The binder covered a surface of a pyridoxamine 5'-phosphate oxidase family protein where a helical stretch rich in nonpolar and aromatic side chains adjoins a loop leading into a basic helix. All structures and binding effects described here came from computation, and none was measured.

Target sequence: MNRSRNRRIRMTRDQLLSSPRLGILITQRSSGVMAGVPMGVPVWFQWDGGVLSCFASKTSAKIKRLQSDPRASLLVTNVVGEPEGWVAFDGRFEIHDEGGIQLAEQLSPLYWNLDDPAKRAELEGWKQVPHAFVRLTMRPERIREGR

Starting 67-residue minibinder: MDEFLELLKVLDGKPASEESLIALLQIRDDDPEEPIELQILDVYADGGYFYIIAKEDGEIYEVRFKR

This is the structural model for those sequences.
């Protein structure tokens, strides 16, 4: 029987998310010549216990956009050369004044080799200014997966 | 003062790499069409250093990282 012969091997959501990846955070633009055109920026993220979490600089443009319209999507995809797969989380982000630096500390060893002096120095600098960071959380209203 | 400028000042003189600076700028997420008070004017490498040039309230700040 040839049903198990697949020309392309695809990753499941669990396989895709089993290692750290950049997520593309997609938010609404409310002003300027590109108003109404979504804005996509890369972020580190955590998917745990049904909650999607990110951190950002408190004064960043993405925070301003989410304050204006909390609706967002976060897209995660394979890189070229891997089996194909993607997942998207749609919902609304809540912005918290606490927990941002804690998430940054939690995620940094997953995304960086902290034996690298440049990355270690940057993380240590972040920890000296914890009030510069916010935590973003979403319980997705929709989870979409590509096959 | 923008708290991101405070962070840049703490990092002044510290080691950096292209990858660590890209990550730092990504948590900032500047958008020239939605400008905010603190502006990142330039990011470049020169003479064994990386530089970030920032502006807030008409003042120019130079932050230098060891390459």
């Amino acid at each position: 029987m040839n049903r198990s012969r697949n020309r392309r091997i695809r990753m499941t959501r669990d396989q895709l998310l089993s290692s750290p990846r950049l997520g593309i955070l997609i938010t609404q633009r409310s002003s300027g010549v590109m108003a109404g055109v979504p804005m996509g920026v890369p972020v580190w993220f955590q998917w745990d216990g049904g909650v999607l979490s990110c951190f950002a600089s408190k004064t960043s443009a993405k925070i301003k956009r989410l304050q204006s319209d909390p609706r967002a999507s976060l897209l995660v995809t394979n890189v070229v050369g891997e089996p194909e797969g993607w997942v998207a989380f749609d919902g609304r982000f809540e912005i918290h004044d606490e927990g941002g630096i804690q998430l940054a500390e939690q995620l940094s060893p997953l995304y960086w080799n902290l034996d690298d002096p440049a990355k270690r120095a940057e993380l240590e600098g972040w920890k000296q200014v914890p009030h510069a960071f916010v935590r973003l959380t979403m319980r997705p209203e929709r989870i979409r997966e590509g096959r | 003062m923008d708290e991101f400028l405070e962070l840049l000042k703490v990092l002044d003189g510290k080691p950096a790499s292209e990858e660590s600076l890209i990550a730092l700028l990504q948590i900032r997420d500047d958008d020239p069409e939605e400008p905010i008070e603190l502006q990142i004017l330039d990011v470049y490498a020169d003479g064994g250093y990386f530089y970030i040039i920032a502006k807030e309230d008409g003042e120019i700040y130079e932050v230098r990282f060891k390459r």

The binder's first helix lay against target residues between G125 and A132. Its second helix reached from target W112 and K119 to T59 and K62, and binder D29 followed in a loop. Each mutant was made from and compared with the working design, the best one obtained up to that point.

For E33R, the predicted binding outlook was strongly negative. Binder E33, in a loop, had only grazed target R29, V33 and M34, and the mutant could not be placed reliably on the target. Reversing the charge near target R29 may have introduced repulsion.

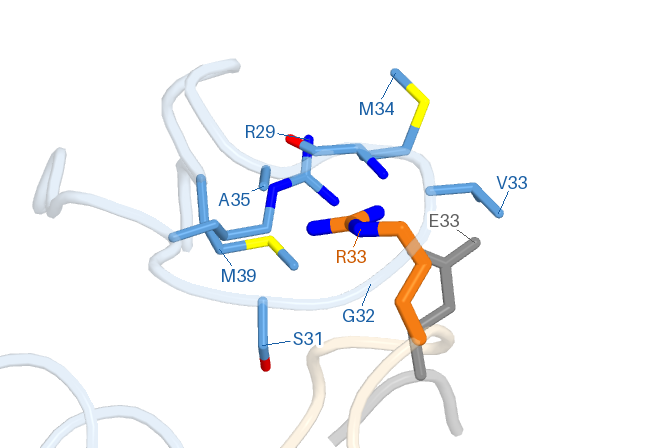
E33R overlaid on the earlier pose near target R29, V33 and M34, with the old side chain gray, the new one orange and target residues blue. Here and below, any dashes link polar atoms that lie close in one sampled model; the description keeps to bonds found in a majority of the models.

D29E was predicted to weaken affinity greatly. Binder D29 had rested against target K62, hydrogen-bonded to its backbone and formed salt bridges with K62 and R65. The mutant gave no dependable binding mode despite keeping the charge, suggesting that the carboxylate's reach mattered.

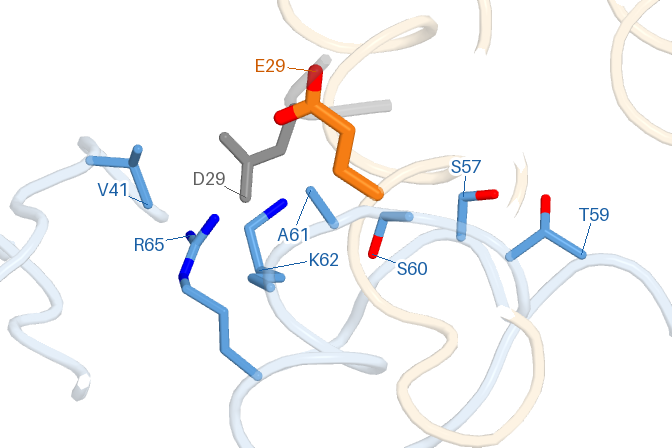
D29E overlaid on the earlier pose near target K62 and R65.

Against the working design, the computed outcome for E33Q was a large loss. The light contact with target R29, V33 and M34 again gave way to an uncertain placement. Since neutral and positive replacements both fared badly, loss of the negative charge was a likelier explanation than repulsion alone.

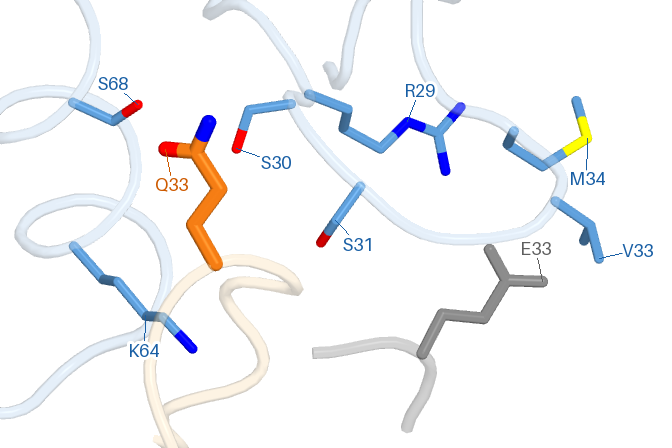
E33Q overlaid on the earlier pose near target R29, V33 and M34.

The modelled outlook for V10K was very poor. Binder V10, in the first helix, had nestled against target G125, Q128 and V129, and no convincing complex emerged with lysine. A long, charged side chain probably suited this patch less than compact, nonpolar valine.

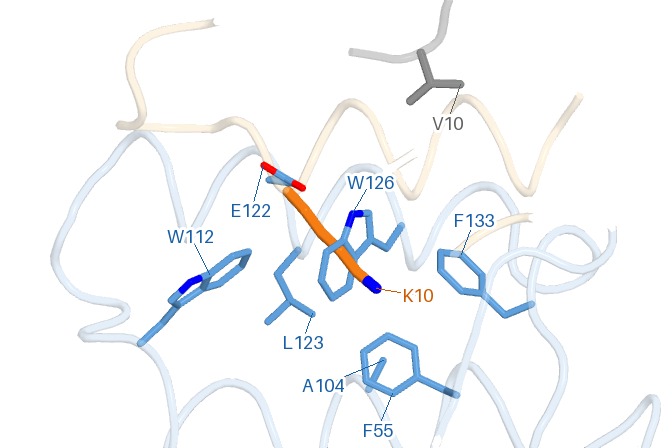
V10K overlaid on the earlier pose with target E122, L123 and W126.

A16V sharply lowered the expected affinity. Binder A16, in the loop between the helices, had brushed target A118, and valine brushed both A118 and E122. Elsewhere, binder L7 shifted from target G125 to F133, binder S20 exchanged target A118 for contact with W112 and a hydrogen bond to E122, and binder L24 lost its backbone hydrogen bond to target E122. These mixed changes did not clearly explain so large a loss.

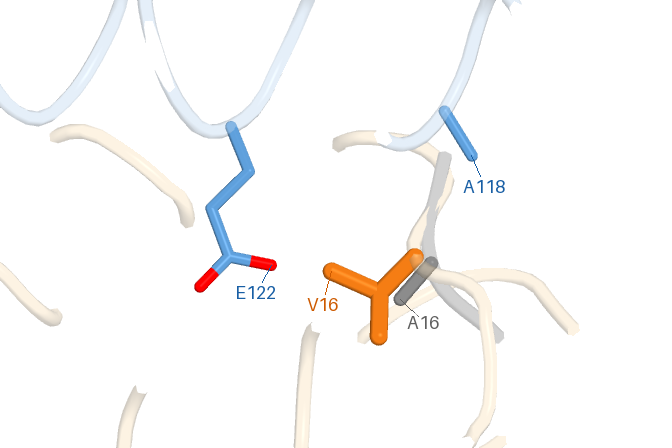
A16V beside target A118 and E122.

The predicted result of P15L was a large loss relative to the working design. Binder P15, in the same loop, had lain against target A121, whereas the mutant's position was unresolved. Leucine is also nonpolar, so proline's shape or its restraint of the backbone may have been needed.

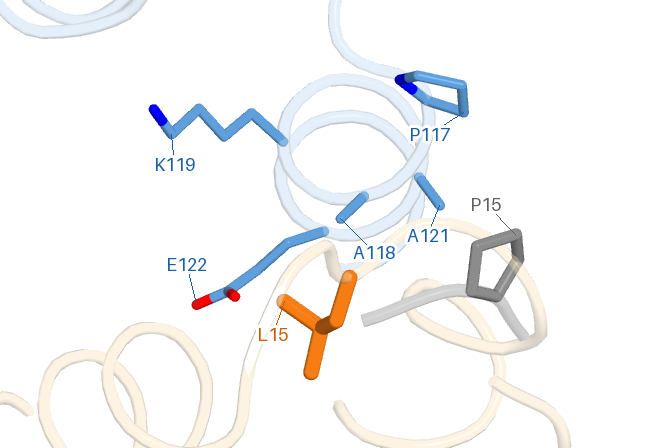
P15L overlaid on the earlier pose near target A118 and A121.

For E6Y, the computed outlook was strongly unfavorable. Binder E6, in the first helix, had contacted target V129 and hydrogen-bonded to H131. No reliable complex was found with tyrosine, whose ring may have been too bulky to reproduce that arrangement.

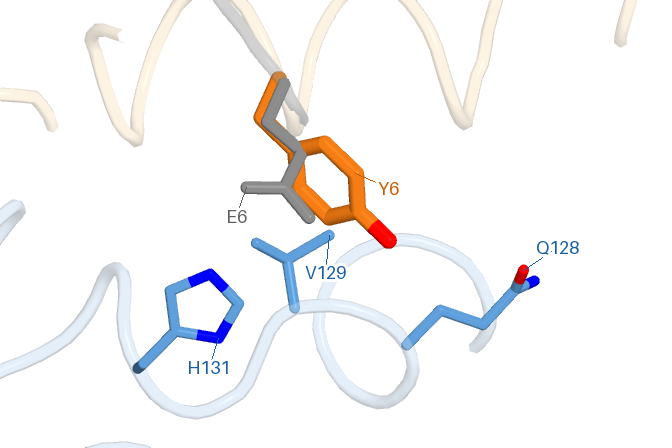
E6Y overlaid on the earlier pose near target V129 and H131.

E6Q also weakened predicted affinity, though less severely. Glutamine kept the hydrogen bond to target H131 but lost the packing against V129, and binder R28 lost its hydrogen bond to target T59. Similar size and polarity apparently substituted only partly for glutamate.

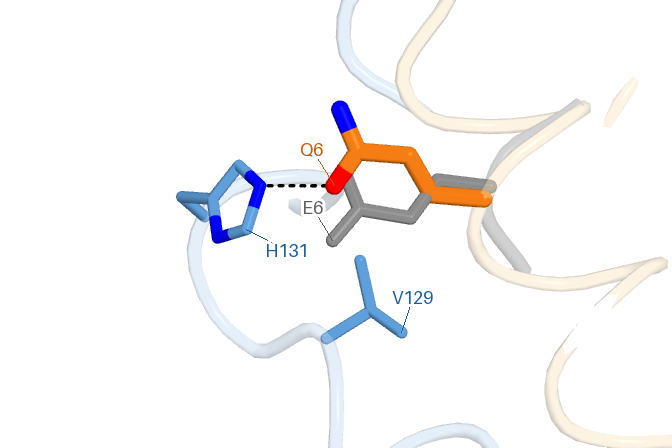
E6Q beside target V129 and H131.

Compared with the working design, S17Y came out as a large computed loss. Binder S17, in the loop before the second helix, had made only glancing contact with target A118, and the mutant had no well-defined placement. That contact explained little, although the loop may have lacked room for a ring.

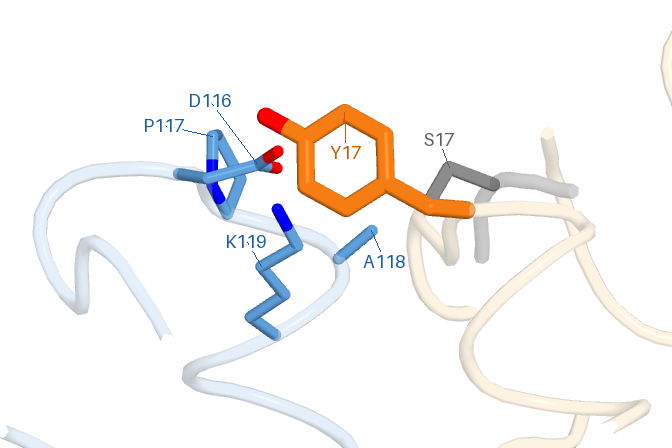
S17Y overlaid on the earlier pose near target D116 and A118.

For I36L, the predicted binding outlook was positive. Binder I36, a loop residue, had scarcely reached target T59 and K64, whereas leucine settled against S60 and A61. Binder L7 meanwhile lost contact with target G125. Moving the side chain's branch outward probably improved the fit at the start of the target's basic helix. I36L was carried into the working design.

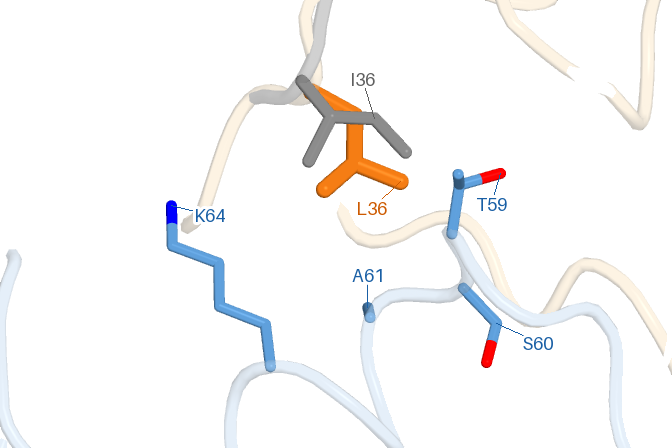
I36L beside target T59, S60, A61 and K64.

E19Y was expected to reduce affinity greatly. Binder E19, in the second helix, had packed against target K119 and formed a salt bridge with it, while lying near the like-charged target D116. The mutant could not be positioned with confidence, suggesting that the salt bridge outweighed any relief from repulsion.

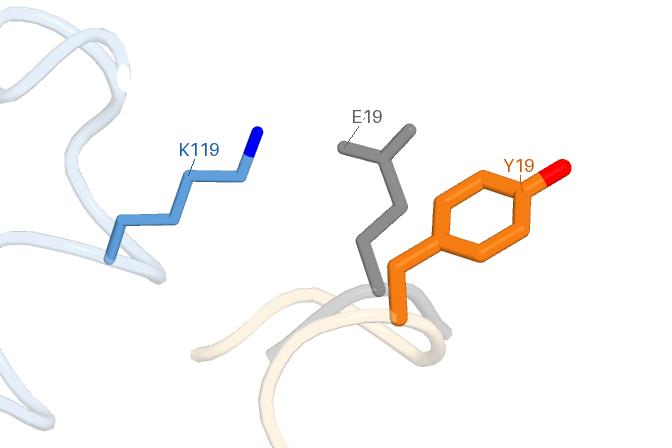
E19Y overlaid on the earlier pose near target K119.

The modelled outcome for Q26R was a heavy loss against the working design. Binder Q26, in the second helix, had touched target P42 and hydrogen-bonded through its backbone to K62. Arginine yielded no dependable complex, perhaps because it added length and positive charge near that lysine.

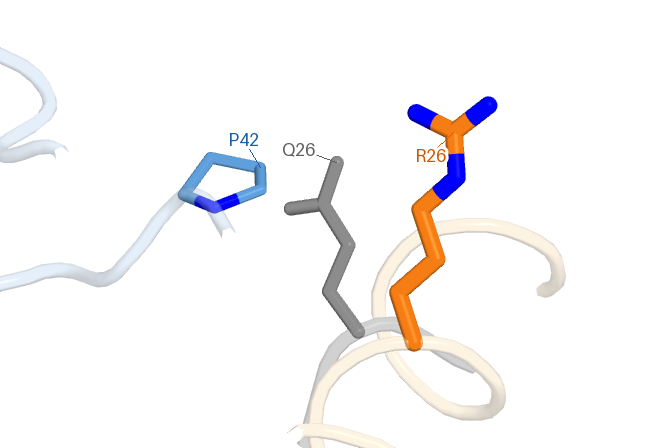
Q26R overlaid on the earlier pose near target P42.

The computed outlook for E3K was strongly negative. Binder E3, in the first helix, had rested on target H131 and A132, and the mutant's placement was uncertain. E3 had formed no salt bridge with the target, so the contacts left the size of the effect unexplained.

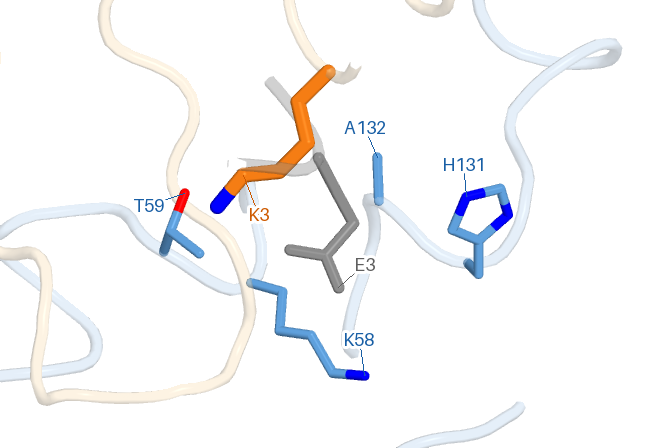
E3K overlaid on the earlier pose near target K58, H131 and A132.

D29A severely weakened predicted affinity. In the working design, binder D29 contacted target V41 and K62, hydrogen-bonded to the backbones of A61 and K62, and paired with R65. Alanine removed the carboxylate and left no reliable binding mode. Together with D29E, this implied a need for both aspartate's charge and its length.

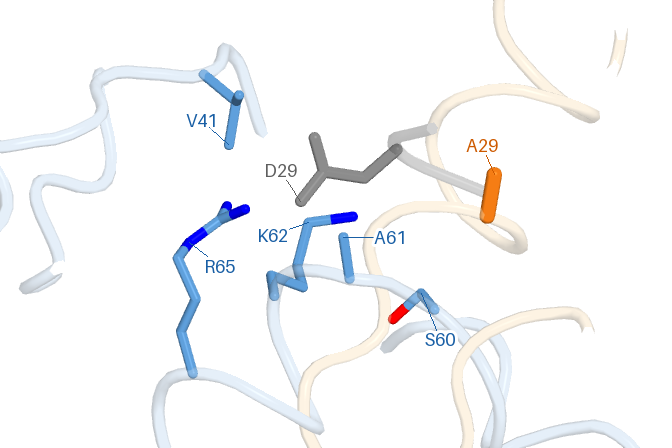
D29A overlaid on the earlier pose near target V41, A61, K62 and R65.

With the working design as the comparison, the predicted outcome for R28Y was a gain. Binder R28, at the end of the second helix, had hydrogen-bonded to target T59, including its backbone. Tyrosine instead lay against target T59 and S60 and made a main-chain hydrogen bond with A61, while binder E19 was no longer close to target D116. The ring may have fitted this loop better, and removing a positive charge near the basic helix may also have helped. R28Y was retained alongside I36L.

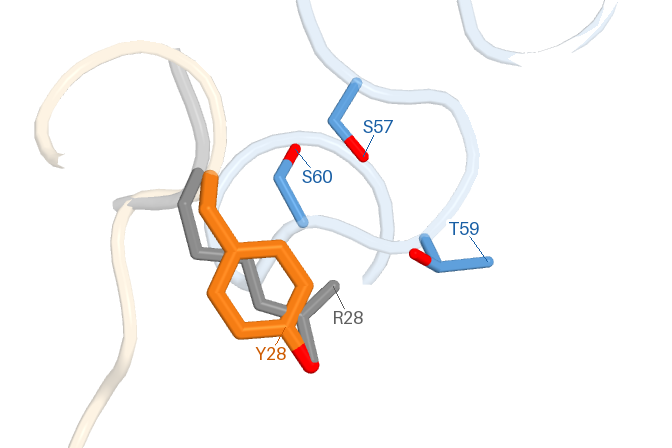
R28Y beside target S57, T59 and S60.

For L24H, the modelled outlook was very unfavorable. Binder L24, in the second helix, had leaned on target E122 and formed a backbone hydrogen bond to it. No trustworthy placement emerged with histidine, whose rigid, polar ring was probably a poor substitute for leucine's aliphatic side chain.

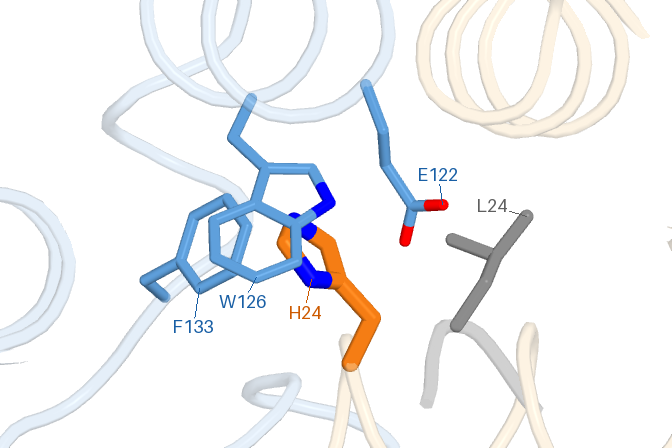
L24H overlaid on the earlier pose near target E122, W126 and F133.

The best design overall carried I36L and R28Y. It was predicted to bind far better than the starting design, and its interface was modelled with confidence.

Final sequence: MDEFLELLKVLDGKPASEESLIALLQIYDDDPEEPLELQILDVYADGGYFYIIAKEDGEIYEVRFKR

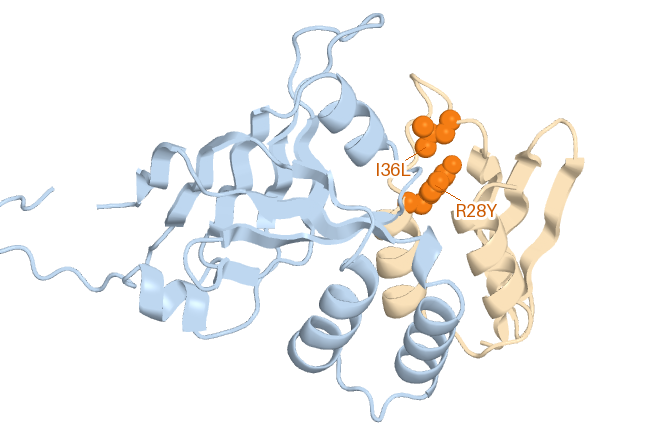
The final complex, with the target pale blue, the binder pale orange, and binder Y28 and L36 as orange spheres.

Around target T59 to R65, the predictions favored close packing beside a precisely placed acid: tyrosine at binder position 28, leucine at 36 and aspartate at 29, facing target K62 and R65. Along the target's helical stretch, they favored keeping the binder's nonpolar V10, P15 and L24, with glutamate at positions 3 and 6 near target H131 and at 19 opposite target K119. Binder L7 and I27 covered target W126 and F133 in the final model, although neither was varied. The predictions disfavored new positive charge at binder positions 3, 10, 26 and 33, neutralizing E6 or E33, lengthening or truncating D29, rings at 6, 19 and 24, and larger side chains at 15 to 17. Sparse contact was a poor guide to tolerance, since lightly engaged binder positions gave both a predicted gain, at 36, and large predicted losses, at 16, 17 and 33.